# Shaping an antibody against a bacterial dodecin

A lysine on the first strand of the target, a dodecin domain-containing protein from a Bacillota bacterium, offers a positive charge between hydrophobic neighbours. The binder facing it is an antibody Fv. All structures and outcomes here are computed, and none has been measured.

Target sequence: MTVVKIIELLGESNTSWEDAVKNAVKSASSTVDNITGVEVLNMTAGVHDGDLTEYKANVQVAFAVKGTTER

Starting antibody: VH: EVQLVESGGGVVQPGGSLRLSCVASGFYFSDYDMNWVRQAPGKGLEWVAFVMGQYDLKYYAESVRGRFTISRDDSKNTVFLQMDSLRPEDTAIYYCAKLNIDASGFHFSKILDHWGQGTLVTVSS VL: QSALTQPASVSGSPGQSITISCTGTTSDVGGRLSVSWYQQHPGKAPKAIIFDDSKRPSGISNRFSGSKFGNTASLTISGLQAEDEADYYCAAKGRWGRTLFGGGTKVTVL

The two are predicted to dock like this:
């Protein structure tokens, strides 16, 4: 049996919103184990000379607690 | 059978303190996130505080931030709410509730699947 | 000032169906709206009756059903009975670990 938990993060990238999400997930992985999913809550970006820059994604990251149901 | 039993409520003067306890049984307590939810007389439900199982993560409603502290002792299957600098508007029944999260669908969802019977806190001068 | 809006009261006669709405009206909702519903009889603790918009916990009558369209969730009670007279709350996942509650709906059985 798996118990799911959620943390909320902001991911950033100079490349894309997808990369901003990936960076948020990587940052979460340094803090928690067994990440299983992500929900994107919001996406924003800066605009400079007509180009999108400073991509930001606010996300909730789901992770599982394992082993306690296997004890 | 999951059970949650709150205690520690009572009558205090404004500025006073109380410590609530919620003793849990019937599940692996250390795995689960726990919440306090309160209900003022004749009013609706208000979420108060959250503590994550297995990780040191706590959140508070803005109305209680800085005054209330949630904590847990997994060896005693107990979650606590330390309430300091109490105000008349803190008068409520305080419920302990067990959280379950579903992340299998398109959206993450929460359910407070089990609740205690509550403990009454009255703050009056 | 609930982040979720419910009507203050709904009434019906025994045997009828009633519906309670719950609309997400603030940015405090954490993601797309997904609700749970709680029934509370006077002097009793709340009890979960619906989660993930439409699922019933074990032991909950199939007279209780839930649905969602857009940012509005609905709880329907069919075959209304006297014991259904209670307060009903919707709840949703908020930002930063919060749980958001609606203001509650008093159901009266006439």
């Amino acid at each position: 049996m798996t118990v799911v938990k959620i943390i909320e993060l902001l991911g950033e990238s100079n490349t894309s919103w997808e990369d901003a999400v990936k960076n948020a997930v990587k940052s979460a992985s340094s803090t928690v184990d067994n990440i299983t999913g992500v929900e994107v809550l919001n996406m924003t970006a800066g605009v400079h000379d007509g180009d999108l820059t400073e991509y930001k994604a606010n996300v909730q990251v789901a992770f599982a607690v394992k082993g306690t149901t296997e004890r | 059978e999951v059970q949650l039993v709150e205690s520690g409520g009572g009558v205090v003067q404004p500025g006073g303190s109380l410590r609530l306890s919620c003793v849990a049984s019937g599940f692996y307590f250390s795995d689960y996130d726990m919440n306090w939810v309160r209900q003022a007389p004749g009013k609706g439900l208000e979420w108060v505080a959250f503590v994550m199982g297995q990780y040191d993560l706590k959140y508070y409603a803005e109305s209680v931030r800085g005054r209330f502290t949630i904590s847990r002792d997994d060896s005693k299957n107990t979650v606590f709410l330390q309430m300091d600098s109490l105000r008349p508007e803190d008068t409520a029944i305080y419920y302990c509730a067990k959280l379950n999260i579903d992340a299998s669908g398109f959206h993450f969802s929460k359910i407070l699947d089990h609740w205690g019977q509550g403990t009454l806190v009255t703050v009056s001068s | 000032q609930s982040a979720l809006t419910q009507p203050a009261s709904v009434s019906g006669s025994p045997g009828q169906s009633i519906t309670i709405s719950c609309t997400g009206t603030t940015s405090d909702v954490g993601g797309r709206l997904s609700v749970s519903w709680y029934q509370q009889h006077p002097g009793k603790a709340p009890k979960a009756i619906i989660f993930d918009d439409s699922k019933r916990p074990s032991g909950i009558s199939n007279r209780f059903s839930g649905s969602k369209f857009g940012n509005t969730a609905s709880l329907t009670i069919s075959g209304l009975q006297a014991e259904d007279e209670a307060d009903y709350y919707c709840a949703a996942k908020g930002r930063w670990g919060r749980t958001l509650f609606g203001g509650g709906t008093k159901v009266t059985v006439l």

H: and L: mark the antibody's heavy and light chains, each numbered sequentially, and unprefixed residues belong to the target. At the start, the heavy chain surrounds that lysine, K5, while the light chain reaches toward E8, E39 and Q60. Each mutant is built from and compared with the baseline, the best design so far.

## Mutant 1

H:D33 forms a salt bridge with K5, H:A103 grazes V4 and A62, and L:G30 skims E39, L41 and Q60. What follows from H:D33→F, H:A103→S and L:G30→S?

The mutant ranks far lower, with no reliable pose. Phenylalanine cannot pair with lysine as a carboxylate does, a plausible cause, though the other swaps may contribute.

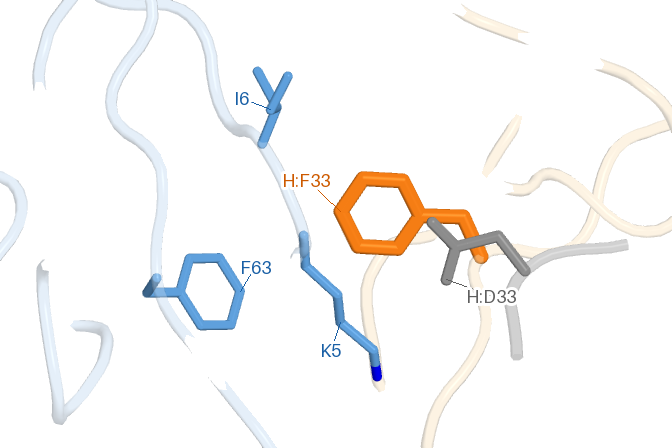
H:D33→F near K5, I6 and F63, with the old side chain gray, the new one orange and target residues blue. In every panel, a dashed line is a polar contact in that particular model; the discussion ignores those that don't recur across predictions.

## Mutant 2

H:D31 touches V3 and makes a backbone hydrogen bond to K5, and H:Y55 rests against V32 and F63. H:F108 spans I6, G37, V38, E39, Q60 and A62, with a backbone hydrogen bond to E39. How do H:D31→E, H:Y55→W and H:F108→Y fare?

The modelled interface deteriorates. H:E31 and H:W55 keep the old contacts, but H:Y108 gains V4 while losing V38, E39 and Q60. Its added hydroxyl may displace the ring.

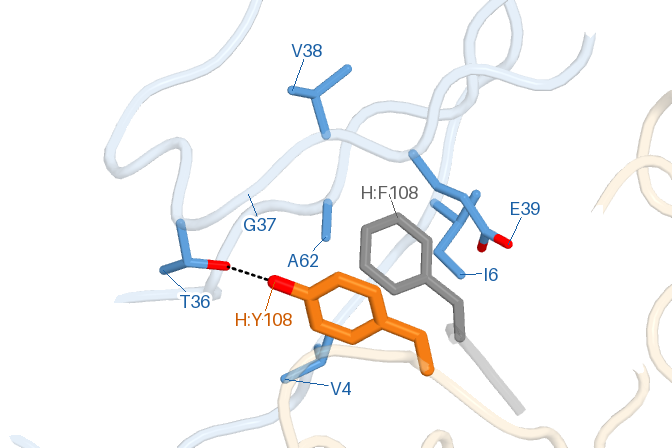
H:F108→Y with V4, I6, G37, V38, E39 and A62.

## Mutant 3

H:I101 lies along V4, K5 and I6, and H:H107 brushes E39. L:R95 touches L41, salt-bridges E8 and hydrogen-bonds to N58. What do H:I101→Y, H:H107→P and L:R95→F do?

The modelled interface improves, and all three swaps enter the baseline. H:Y101 and H:P107 keep their predecessors' partners, while L:F95 trades polar bonds for packing against E8, L41 and N58. Elsewhere, H:D31 gains a hydrogen bond to the T68 backbone. Broad aromatic faces may suit these strands, but no swap can be credited alone.

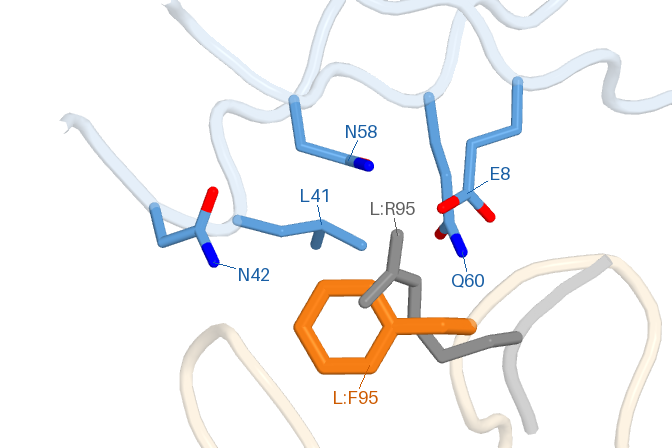
L:R95→F with E8, L41, N42, N58 and Q60.

## Mutant 4

H:Y55 now contacts K5, V32 and F63, H:Y101 covers V4 through I6, and L:G31 skims E39 through L41. Where do H:Y55→G, H:Y101→I and L:G31→S rank?

They rank far below the baseline, and no trustworthy pose emerges. Removing two rings may cost too much packing, although the serine could also matter.

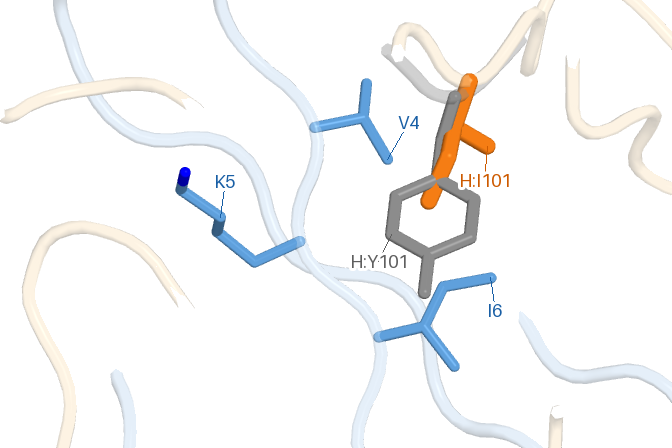
H:Y101→I beside V4, K5 and I6.

## Mutant 5

H:D33 pairs with K5, H:F106 leans on E39, and L:G31 grazes E39 through L41. What comes of H:D33→E, H:F106→I and L:G31→R?

This mutant scores far below the baseline and cannot be placed with confidence. Glutamate preserves the charge but lengthens its reach, and arginine adds considerable bulk. Either could disturb the fit, as could the lost ring.

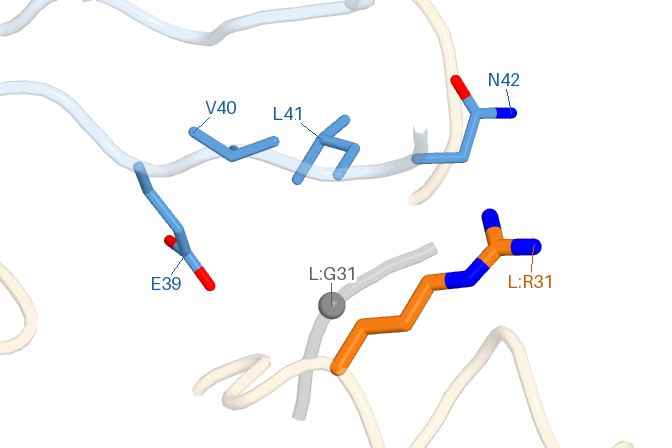
L:G31→R, laid onto the earlier design's pose, near E39, V40, L41 and N42.

## Mutant 6

H:Y32 touches V3, H:P107 brushes E39, and L:F95 meets E8, L41 and N58. Are H:Y32→N, H:P107→D and L:F95→M expected to help or hurt?

They are expected to hurt badly, and the pose is uncertain. Aspartate near E39 may bring charge repulsion just as two aromatic contacts are removed.

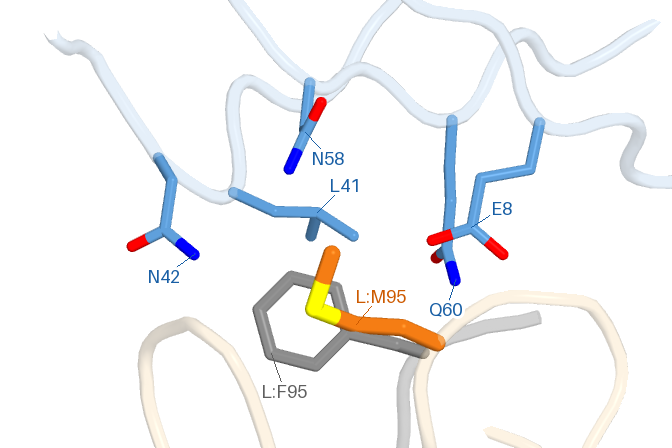
L:F95→M with E8, L41, N42, N58 and Q60.

## Mutant 7

H:Y101 lies against V4, K5 and I6. What does H:Y101→W do alone?

It ranks higher and is carried forward. H:W101 keeps V4 and I6 but leaves K5, while L:F95 loses E8 and L:G94 loses its backbone hydrogen bond to Q60. The contacts do not explain the gain, though the larger ring may cover the two hydrophobic residues more fully.

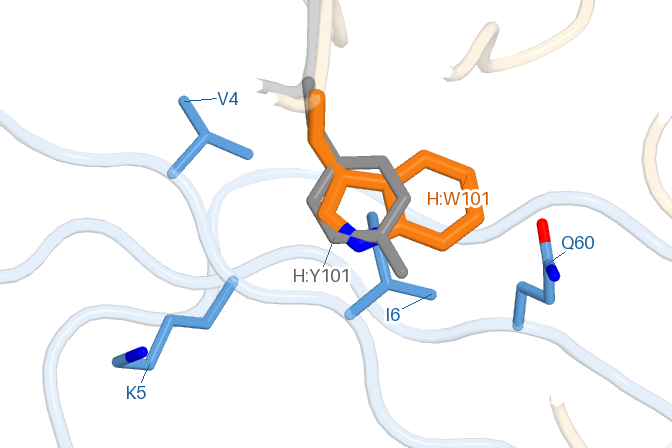
H:Y101→W with V4, K5, I6 and Q60.

## Mutant 8

L:G30 and L:G31 lightly touch E39 and L41, and L:F95 now rests on L41, N42 and N58. How do L:G30→A, L:G31→I and L:F95→I compare?

The modelled interface deteriorates sharply. Neither glycine replacement holds a steady contact, and L:I95 retains only L41. The loop may need glycine's flexibility, and isoleucine may lack the ring's reach.

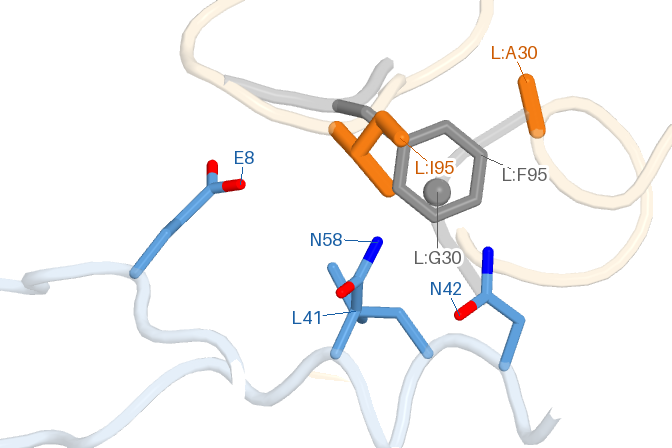
L:F95→I and L:G30→A with E8, L41, N42 and N58.

## Mutant 9

H:Y28 lies against T68 and E70, H:Q54 grazes K5 and V65, and H:W101 covers V4 and I6. What happens with H:Y28→T, H:Q54→Y and H:W101→V?

The result scores well below the baseline. H:Y54 settles against V65, but H:T28 merely brushes T68. H:V101 keeps the same partners, presumably burying less of them.

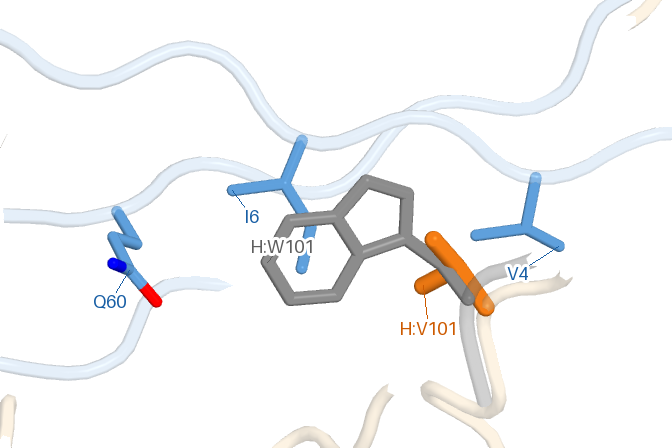
H:W101→V with V4, I6 and Q60.

## Mutant 10

H:Y28 meets T68 and E70, and H:W101 meets V4 and I6. L:W96 touches E8, L9 and N58, with a backbone hydrogen bond to E8. What of H:Y28→T, H:W101→V and L:W96→F?

This combination ranks far lower. H:T28 loses E70, H:V101 keeps its partners, and L:F96 holds only E8. Shrinking three aromatic side chains probably leaves too little surface covered.

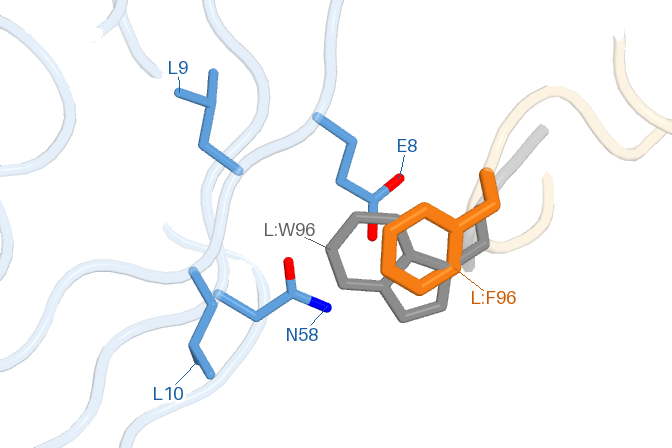
L:W96→F with E8, L9, L10 and N58.

## Mutant 11

H:Y28 contacts T68 and E70, H:Y32 contacts V3, and L:G30 skims E39 and L41. What is predicted for H:Y28→F, H:Y32→N and L:G30→S?

The swaps are expected to hurt considerably. H:F28 shifts to T68, T69 and R71, while H:N32 and L:S30 make no lasting contact. H:W101 also loses V4, suggesting a looser hold on the first strand.

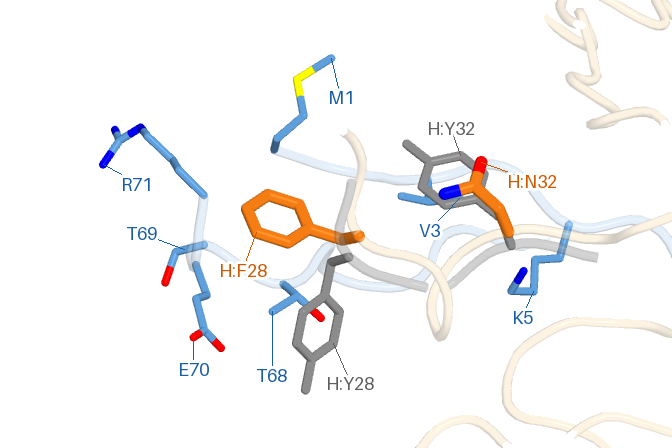
H:Y28→F and H:Y32→N with V3, K5, T68, T69, E70 and R71.

## Mutant 12

L:G31 only grazes E39 and L41. How does L:G31→N fare?

It scores below the baseline, although L:N31 gains a hydrogen bond between its backbone and that of L41. The contacts do not account for the drop. Glycine may permit a loop shape that other residues strain to adopt.

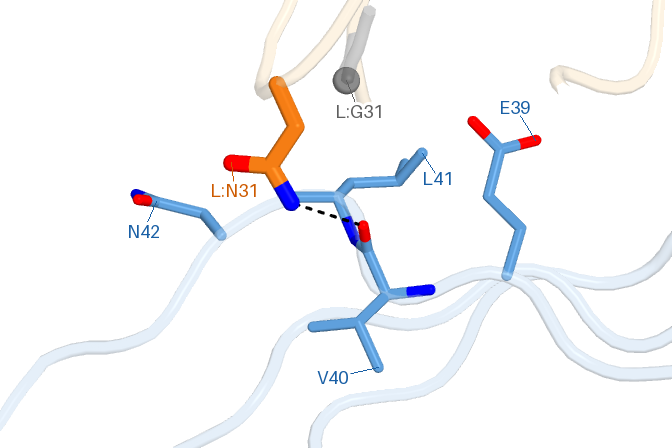
L:G31→N near E39, V40, L41 and N42.

## Mutant 13

H:G26 brushes R71, H:Y28 rests on T68 and E70, and L:G31 skims E39 and L41. Where do H:G26→W, H:Y28→S and L:G31→H land?

The mutant ranks lower. H:W26 finds no steady partner, H:S28 hydrogen-bonds to T68, and L:H31 just reaches L41. The new bond may not repay the loss of a ring and two glycines.

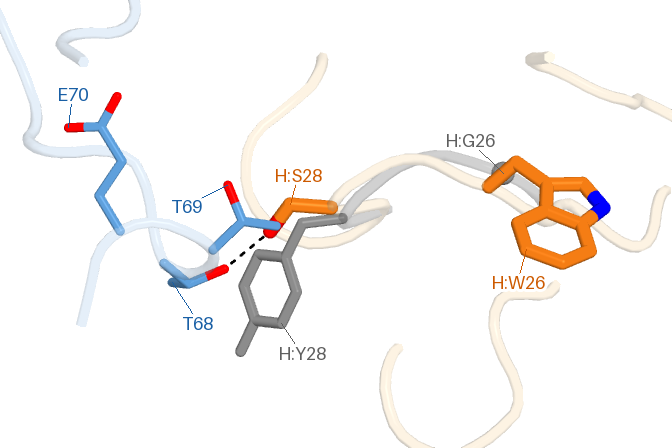
H:Y28→S and H:G26→W near T68, T69 and E70.

## Mutant 14

H:Y55 sits against K5, V32 and F63. What does H:Y55→K change?

The score is about level, so the baseline keeps tyrosine. H:K55 gives up that packing and hydrogen-bonds to the T31 backbone. The position apparently has more than one way to engage the target.

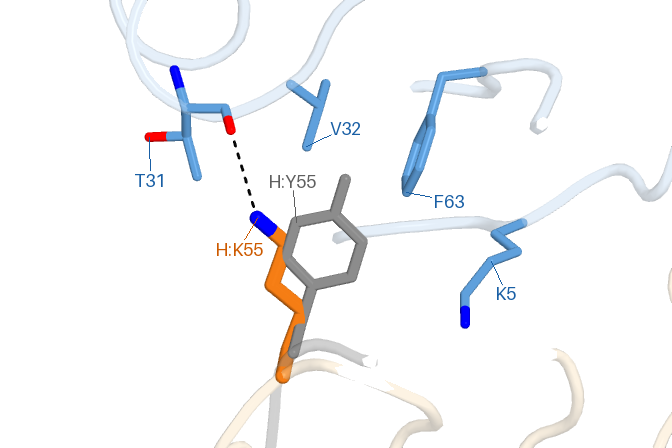
H:Y55→K with K5, T31, V32 and F63.

## Mutant 15

H:D33 salt-bridges K5, and H:Y55 touches K5, V32 and F63. L:W96 contacts E8, L9 and N58 and bonds to E8 through the backbone. What follows from H:D33→Q, H:Y55→F and L:W96→L?

The modelled interface deteriorates greatly. H:Q33 trades the salt bridge for a hydrogen bond to the I6 backbone, H:F55 shifts to I7, T31 and V32, and L:L96 keeps only its backbone bond. Since position 55 tolerates lysine, the lost charge and tryptophan seem the likelier causes.

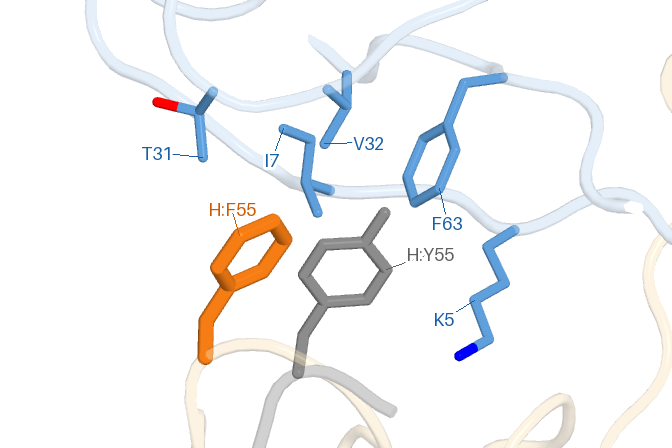
H:Y55→F with K5, I7, T31, V32 and F63.

## Mutant 16

H:F108 spans I6, G37, V38, E39, Q60 and A62, with a backbone hydrogen bond to E39. Is H:F108→I expected to help or hurt?

It is expected to hurt. H:I108 keeps I6, E39, Q60 and the bond, but loses G37, V38 and A62. H:F106 picks up G37 and V38, apparently without compensating. A flat ring probably fills this shallow patch better than a branched chain.

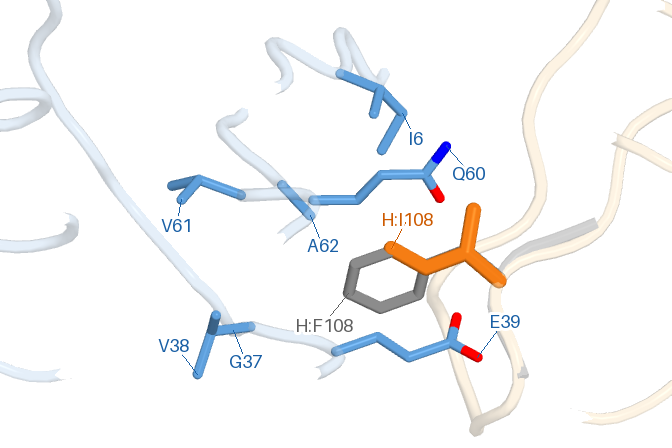
H:F108→I with I6, G37, V38, E39, Q60 and A62.

## The final design

The best design is mutant 7, which carries H:I101→W, H:H107→P and L:R95→F relative to the start. It ranks above the starting antibody, and its predicted interface is moderately confident.

Final antibody: VH: EVQLVESGGGVVQPGGSLRLSCVASGFYFSDYDMNWVRQAPGKGLEWVAFVMGQYDLKYYAESVRGRFTISRDDSKNTVFLQMDSLRPEDTAIYYCAKLNWDASGFPFSKILDHWGQGTLVTVSS VL: QSALTQPASVSGSPGQSITISCTGTTSDVGGRLSVSWYQQHPGKAPKAIIFDDSKRPSGISNRFSGSKFGNTASLTISGLQAEDEADYYCAAKGFWGRTLFGGGTKVTVL

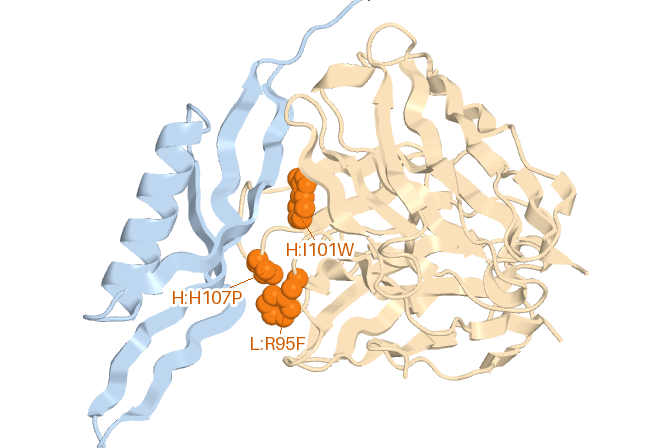
The whole final complex, with the target pale blue, the binder pale orange and side chains that differ from the start as orange spheres.

## What this target wants

The predictions favor aromatic faces laid across the target's strands. Single swaps give the clearest evidence: tryptophan at H:101, over V4 and I6, outranks tyrosine, and phenylalanine at H:108, reaching G37 and A62, outranks isoleucine. Combined swaps also point toward L:F95 against L41, N42 and N58, L:W96 along E8 and L9, H:Y32 on V3, and H:Y28 on T68 and E70.

The favored design pairs H:D33 with K5 and L:K93 with E39. Every mutant replacing that aspartate ranks far lower, though each has other swaps, and the lysine is untested. H:55 is more permissive, accepting tyrosine or lysine.

The predictions argue against shrinking the central aromatic residues or adding side chains at L:G31 and, less certainly, L:G30. An extra hydrogen bond alone does not ensure a better modelled interface.